# Reading a nanobody interface, mutation by mutation

A binder for this site must cover nonpolar patches on a set of helices while accommodating the acidic and basic side chains around them. Burying hydrocarbon can pay, but stripping water from a charge without offering it a partner is costly. The target is a tetratricopeptide repeat-containing protein from an unclassified Pseudoxanthomonas, possibly just one domain of it.

Target sequence: MSQPRFPSDSLHHWQALTRAANAVFAQGKLDDAITIYRQAVDAAEPLLASDSPPDPAIAAYTVSRLNLAEALDRAGDAERAANELVGIHLRLLKMALDPGLPQDWRDAALCHSQRSHLELQHFLRTHEHPGIARLLQASHPPVTTLN

Starting nanobody: QVQLVESGGGLVQAGGSLRLSCAASGRTSKIKNEGWFRQAPGKEREIVGAISLFTGEEYYADSVRGRVTISRDYAQNTVYLQMNSLKPEDTAVYYCAALDSAVFSRMLREENYAYWGQGTQVTVSS

Structure prediction before any mutation:
């Protein structure tokens, strides 16, 4: 049984926004980059509702919000950066637990949530954020790399 | 642990072309970005370009834009750097490097790369 591919317009739209945001970020234009990264996040959202393969869709969504968070943090807005990181993790956990989603989507969301967990840990290395610390204690699976 | 091995360096005339290879082995599933860097004699090491192994997005430094292309052979865990229209200023040791983060800004800075190859010499004669 084959799965439908991304609609080509949606994927191209997301790619074009991401490339544009990356270009202005590389030039040091943080405010422009934040604006376009937010548009890329918006463009990634409908990919999660498509009949596409789950891993590429979740990857696009996750990377878009990670890039936005990094740009916000570089611009000095650590609070909004934290909100983006938390939003990724909570969305993936919600998807992993959603009985209305196919199993491959739930499994992919759970798998990708390990990355979002690590990104929250990374944020805590340079920021104090009690809310993120509590989230990690309440939601994480065992960290096998420490054993 | 990830091992990276560059190959394909050598001597080439100005205006010529060269393709460098970076073969990755070990725990390669953790790699999210691969980058190419170069260091000319007496200069600081600089990014040449990078590719996201996660999304396929590419980045090229202004000094090489339009003259280089990065591509990937997923089956062989190998990344290529195709360099065209080579100039004497391109003479350098070229390094491939790997990063376990998908964040775009992190691939632009060499200090974020955890794994490095030994380097391959490219010499462009006039």
């Amino acid at each position: 049984m084959s799965q439908p591919r991304f609609p080509s317009d949606s994927l191209h739209h997301w790619q074009a926004l991401t490339r544009a945001a990356n270009a202005v970020f590389a030039q040091g234009k943080l405010d422009d980059a934040i604006t376009i990264y937010r548009q890329a996040v918006d463009a990634a959202e409908p990919l999660l509702a498509s009949d596409s393969p789950p891993d590429p869709a979740i990857a696009a969504y996750t990377v878009s919000r990670l890039n936005l968070a990094e740009a916000l943090d570089r611009a000095g807005d650590a609070e909004r950066a934290a909100n983006e990181l938390v939003g990724i993790h909570l969305r993936l956990l919600k998807m992993a637990l959603d009985p209305g989603l196919p199993q491959d989507w739930r499994d992919a969301a759970l798998c990708h949530s390990q990355r979002s967990h690590l990104e929250l840990q990374h944020f805590l290395r340079t920021h104090e954020h009690p809310g993120i610390a509590r989230l990690l204690q309440a939601s994480h699976p065992p960290v096998t790399t420490l054993n | 642990q990830v091992q990276l091995v560059e190959s394909g360096g050598g001597l080439v005339q100005a205006g010529g072309s060269l393709r460098l290879s970076c073969a990755a082995s070990g725990r390669t599933s953790k790699i999210k970005n691969e980058g190419w860097f170069r260091q000319a004699p007496g200069k600081e090491r600089e990014i040449v370009g990078a590719i996201s192994l996660f999304t396929g997005e590419e980045y090229y430094a202004d000094s090489v834009r339009g003259r280089v292309t990065i591509s990937r052979d997923y089956a062989q865990n190998t990344v290529y750097l195709q360099m065209n229209s080579l100039k004497p200023e391109d003479t350098a040791v070229y390094y491939c490097a790997a990063l376990d983060s998908a964040v775009f800004s992190r691939m632009l800075r060499e200090e974020n790369y955890a794994y490095w190859g030994q380097g391959t010499q490219v010499t462009v004669s006039s």

All structures here are models, and every verdict on binding is a prediction drawn from them. Residues are numbered sequentially along each chain, without an antibody numbering scheme. Each mutation is made in the nanobody's best version so far, called the baseline, and compared with it.

## 1. L108P

With L108P in CDR3, computed binding goes down sharply. The leucine has no consistent target contact here, yet the mutant cannot be placed reliably. Proline restricts the backbone and lacks an amide hydrogen, so it may distort the binding loop.

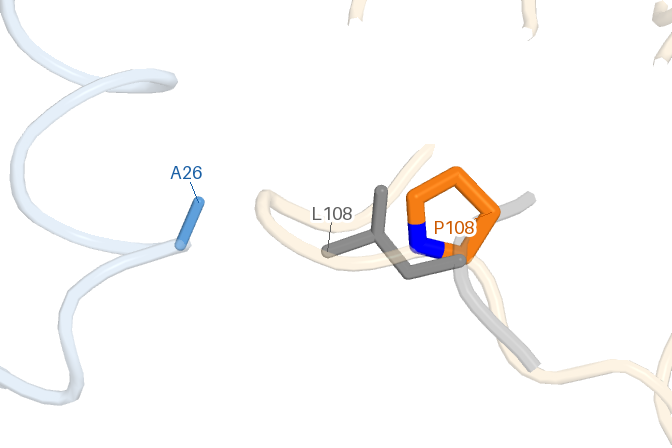
L108P overlaid on the earlier pose near target A26, with the old side chain gray, the new one orange and target residues blue. Dashes in these pictures mark polar contacts in a single prediction; the text goes by what most predictions agree on, which may be fewer bonds.

## 2. K30R

K30R, in CDR1, leaves predicted affinity essentially unchanged. Neither side chain keeps contact with the target, and both are positive, so the interface probably sees little difference. K30 stays.

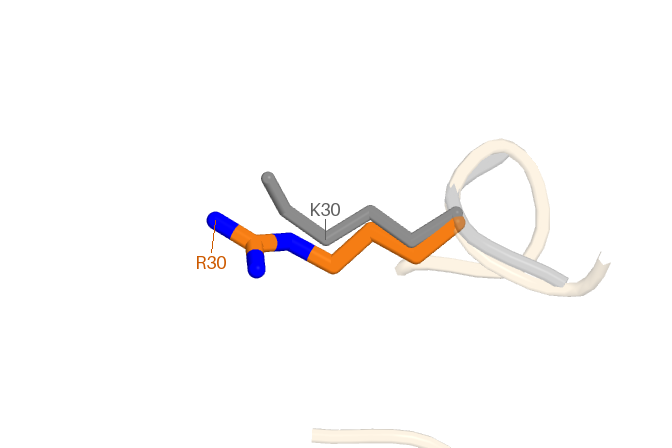
K30R, with the old binder overlaid on the new pose and no target residue close enough to draw.

## 3. F104P

Predicted affinity decreases steeply with F104P in CDR3. The phenylalanine lies against target N22, F25 and A26, and its backbone hydrogen-bonds to target N67. Proline removes the aromatic ring and constrains that backbone, either of which could explain why no trustworthy binding arrangement emerges.

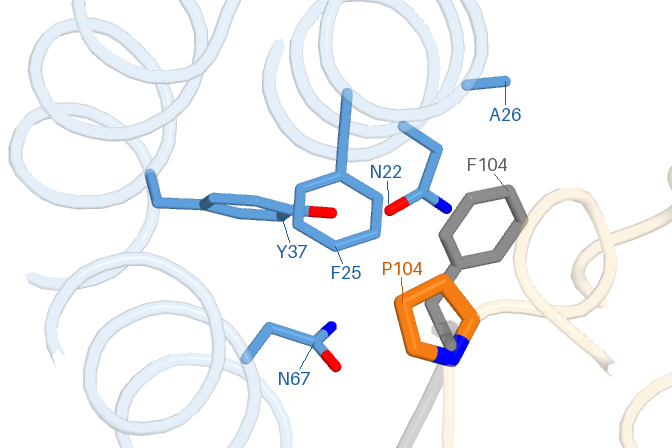
F104P overlaid on the earlier pose, with target N22, F25, A26, Y37 and N67.

## 4. N33S

N33S, in CDR1, makes computed binding go up. Neither residue touches the target consistently, so contacts do not explain the gain, though the smaller serine might help the neighboring loops settle. This mutant becomes the baseline.

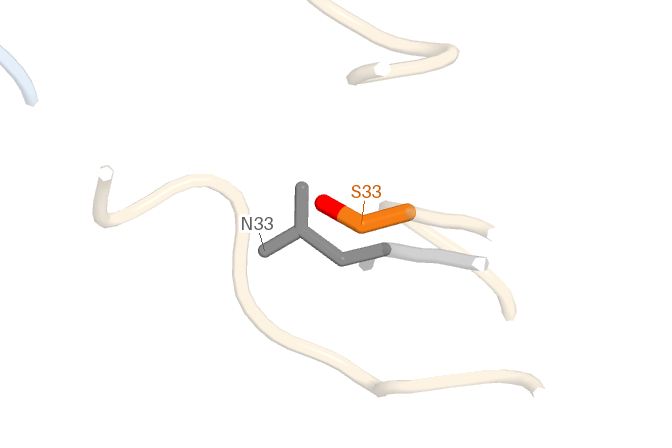
N33S, with no target residue close enough to draw.

## 5. R106K

For R106K in CDR3, predicted affinity holds about level. Arginine forms salt bridges with target E70 and E119, whereas lysine keeps only the one to E119. Elsewhere, binder F54 and T55 gain backbone hydrogen bonds while binder E57 loses its salt bridge to target R19. Retaining the positive charge may be enough, or these changes may cancel. R106 stays.

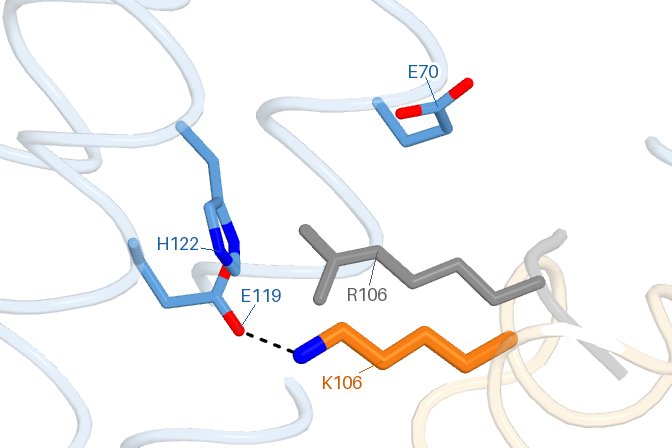
R106K with target E70, E119 and H122.

## 6. F54L

Predicted affinity increases with F54L in CDR2. Leucine preserves the phenylalanine's contact with target A59, and neighboring binder T55 now reaches target V63. A smaller hydrophobic group plausibly lets the loop sit closer to this nonpolar patch. F54L joins N33S in the baseline.

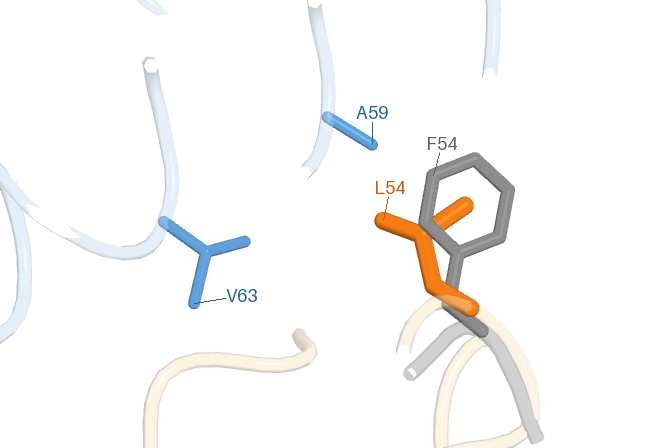
F54L with target A59 and V63.

## 7. T55A

T55A, also in CDR2, sends computed binding down. Threonine rests against target W14 and V63. Alanine keeps W14 but loses V63, and the nanobody shifts, giving up the salt bridge from its R106 to target E70. New backbone hydrogen bonds to target Q15 and R19 apparently cannot replace the fit of threonine's branched side chain.

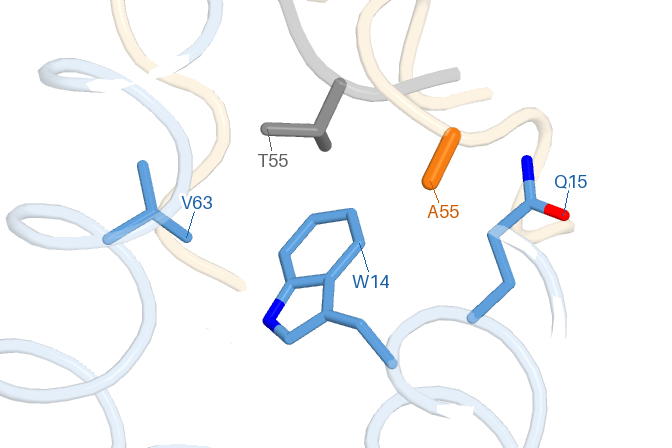
T55A with target W14, Q15 and V63.

## 8. L108Y

Computed binding goes down with L108Y. In this baseline the leucine touches target A26, while tyrosine finds no lasting partner. The nanobody moves, gaining a salt bridge from its K32 to target D55 but losing the contact of its T55 with target V63 and the backbone hydrogen bond from its D100 to target R115. The ring may be too bulky for this spot.

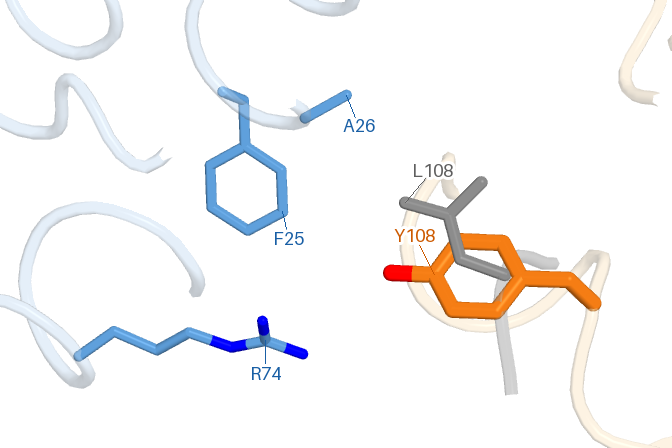
L108Y with target F25, A26 and R74.

## 9. Y59I

Y59I, in CDR2, makes no appreciable difference to predicted affinity. Tyrosine only grazes target A26, and isoleucine makes no regular contact. The nanobody shifts much as in mutant 8, again pairing its K32 with target D55, so that movement need not be costly in itself. Y59 stays.

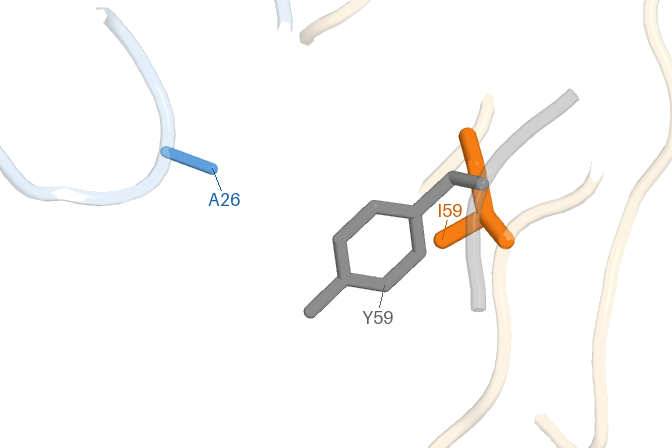
Y59I with target A26.

## 10. M107A

With M107A in CDR3, predicted affinity decreases greatly. Neither residue has a persistent target contact, so direct interactions do not account for the drop. The nanobody does shift, and its L54 leaves target A59. Methionine may support CDR3 from within, a role alanine would be too small to fill.

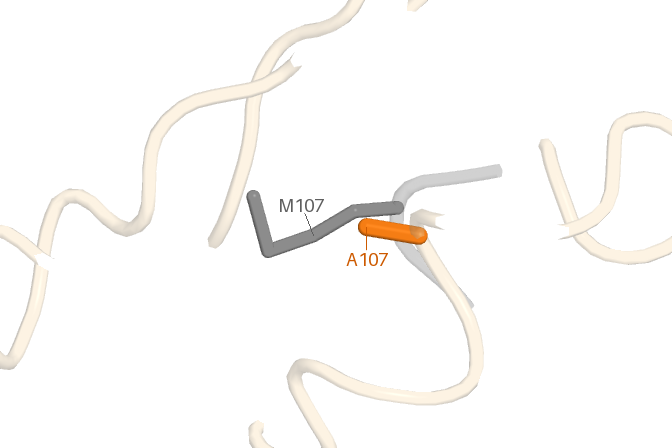
M107A, with no target residue close enough to draw.

## 11. S105R

S105R, in CDR3, drives computed binding far down. Serine sits against target F25. Arginine abandons that ring for a salt bridge with target E70, and binder D100 loses its backbone hydrogen bond to target R115. A long, charged side chain probably crowds this position, and E70 already has a partner in binder R106.

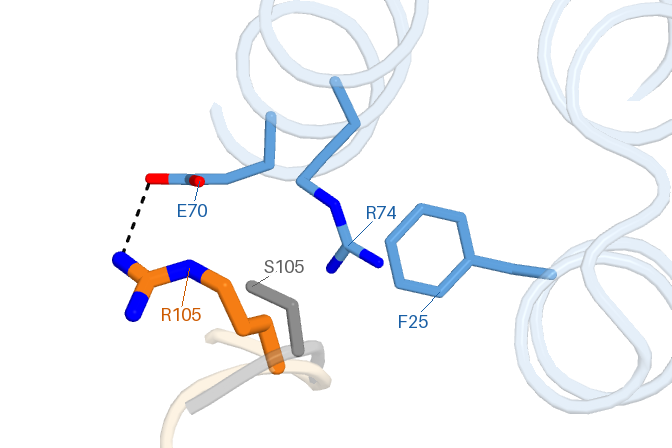
S105R with target F25, E70 and R74.

## 12. R106Y

Predicted affinity decreases when R106Y is introduced. Tyrosine touches and hydrogen-bonds to target E119, but the salt bridges to E70 and E119 are gone, and the nanobody shifts. Since lysine is tolerated here, positive charge looks like the property these glutamates favor.

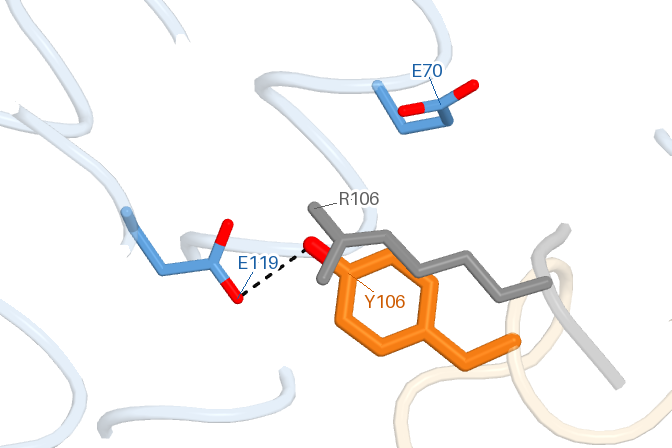
R106Y with target E70 and E119.

## 13. Y59P

Computed binding hardly moves with Y59P. The faint contact with target A26 disappears, and the nanobody again shifts, pairing its K32 with target D55 while its R106 lets go of target E70. Together with Y59I, this suggests that the tyrosine contributes little. The baseline is unchanged.

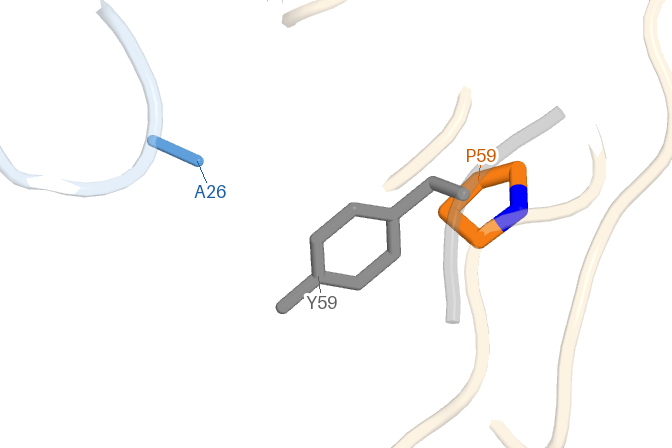
Y59P with target A26.

## 14. S105A

With S105A, computed binding goes up. Alanine keeps serine's contact with target F25 and also nestles against target E70. Serine's hydroxyl bonds to E70 in the starting design but no longer does so consistently in the baseline, so removing it may spare the cost of burying an unpaired polar group. S105A is carried forward with N33S and F54L.

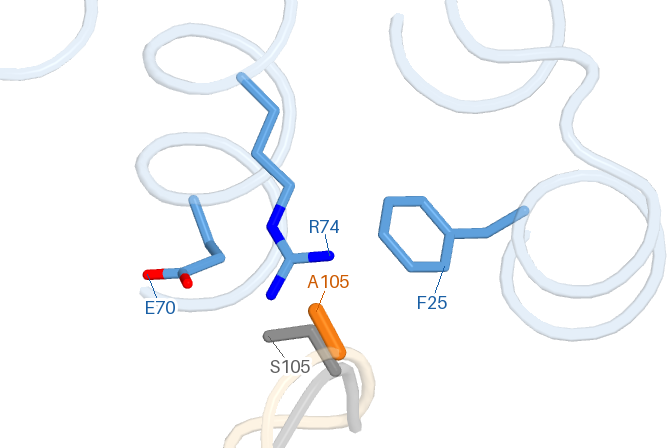
S105A with target F25, E70 and R74.

## 15. V103W

V103W, in CDR3, brings a large decrease in predicted affinity. Valine fits against target L66 and E70, whereas the tryptophan mutant yields no dependable model of the complex. Both residues are hydrophobic, so the likely problem is size.

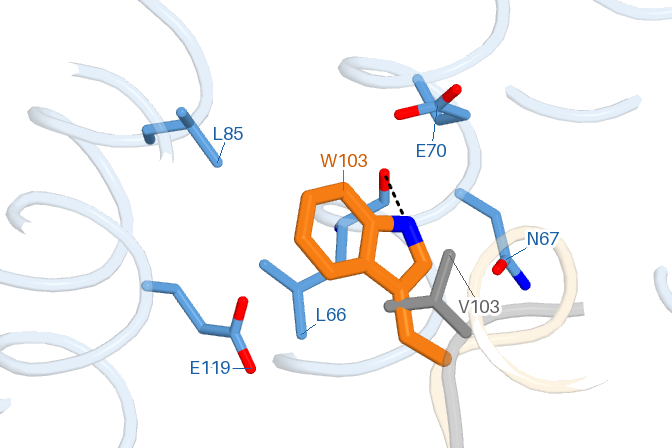
V103W with target L66, N67, E70, L85 and E119.

## 16. L108I

Predicted affinity stays about the same with L108I. Leucine now contacts target F25 and A26. Isoleucine keeps only F25, and binder D100 loses the salt bridge it makes with target R115 in this baseline. An aliphatic residue of the same size appears sufficient, and L108 stays.

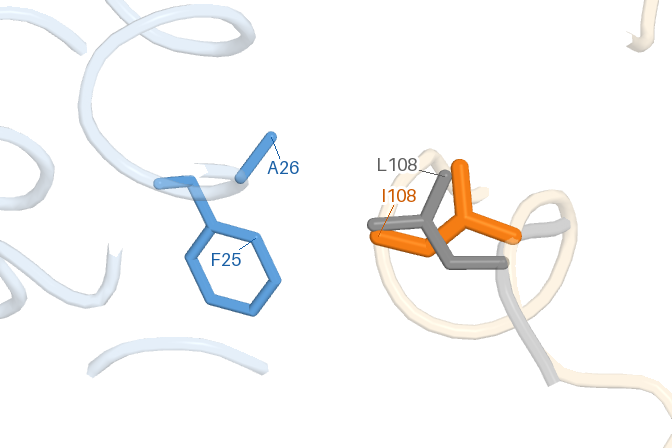
L108I with target F25 and A26.

## 17. L108Y

L108Y returns, now on the baseline containing S105A, and computed binding goes down steeply. Tyrosine keeps target F25 but loses A26, and the salt bridge from binder D100 to target R115 disappears. Isoleucine incurs the same losses without a clear penalty, so they do not explain this result. The ring's bulk is the more plausible cause.

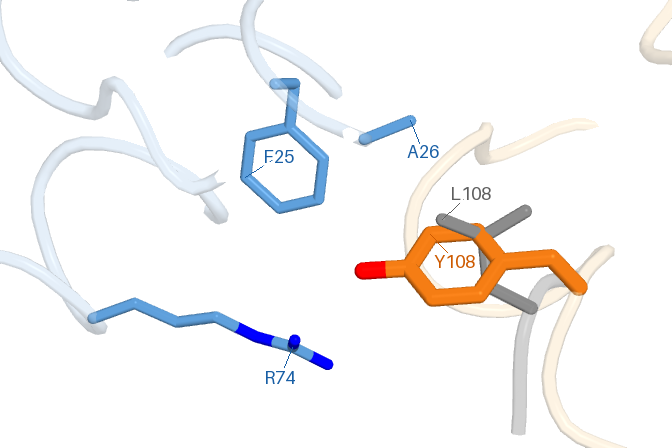
L108Y with target F25, A26 and R74.

## What this target wants

The best design carries N33S, F54L and S105A, and its predicted affinity is far higher than that of the starting nanobody.

Final nanobody: QVQLVESGGGLVQAGGSLRLSCAASGRTSKIKSEGWFRQAPGKEREIVGAISLLTGEEYYADSVRGRVTISRDYAQNTVYLQMNSLKPEDTAVYYCAALDSAVFARMLREENYAYWGQGTQVTVSS

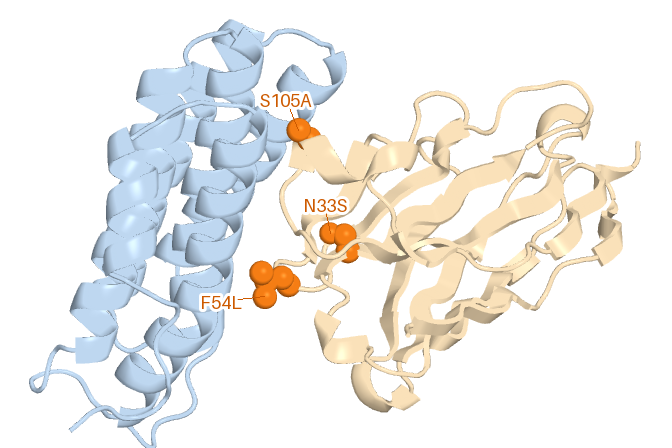
The whole final complex, with the target pale blue, the binder pale orange and side chains that differ from the start as orange spheres.

The predictions favor a closely fitted, largely nonpolar CDR3. That means compact V103 against target L66 and E70, aromatic F104 across target N22, F25 and A26, small A105 against target F25, and leucine or isoleucine at 108. Binder position 106 favors a positive charge facing target E70 and E119. Binder D100 pairs with target R115, although no mutant tests it directly.

In CDR2, the models prefer leucine to phenylalanine at 54, beside target A59, and threonine to alanine at 55, beside target W14 and V63. Binder position 59 is permissive. Away from direct contact, they favor serine at 33 and keeping methionine at 107.

The predictions argue against proline at binder positions 104 and 108, large rings at 103 and 108, and loss of the charge at 106. They also disfavor arginine at 105, where a new salt bridge appears unable to make up for a poor fit.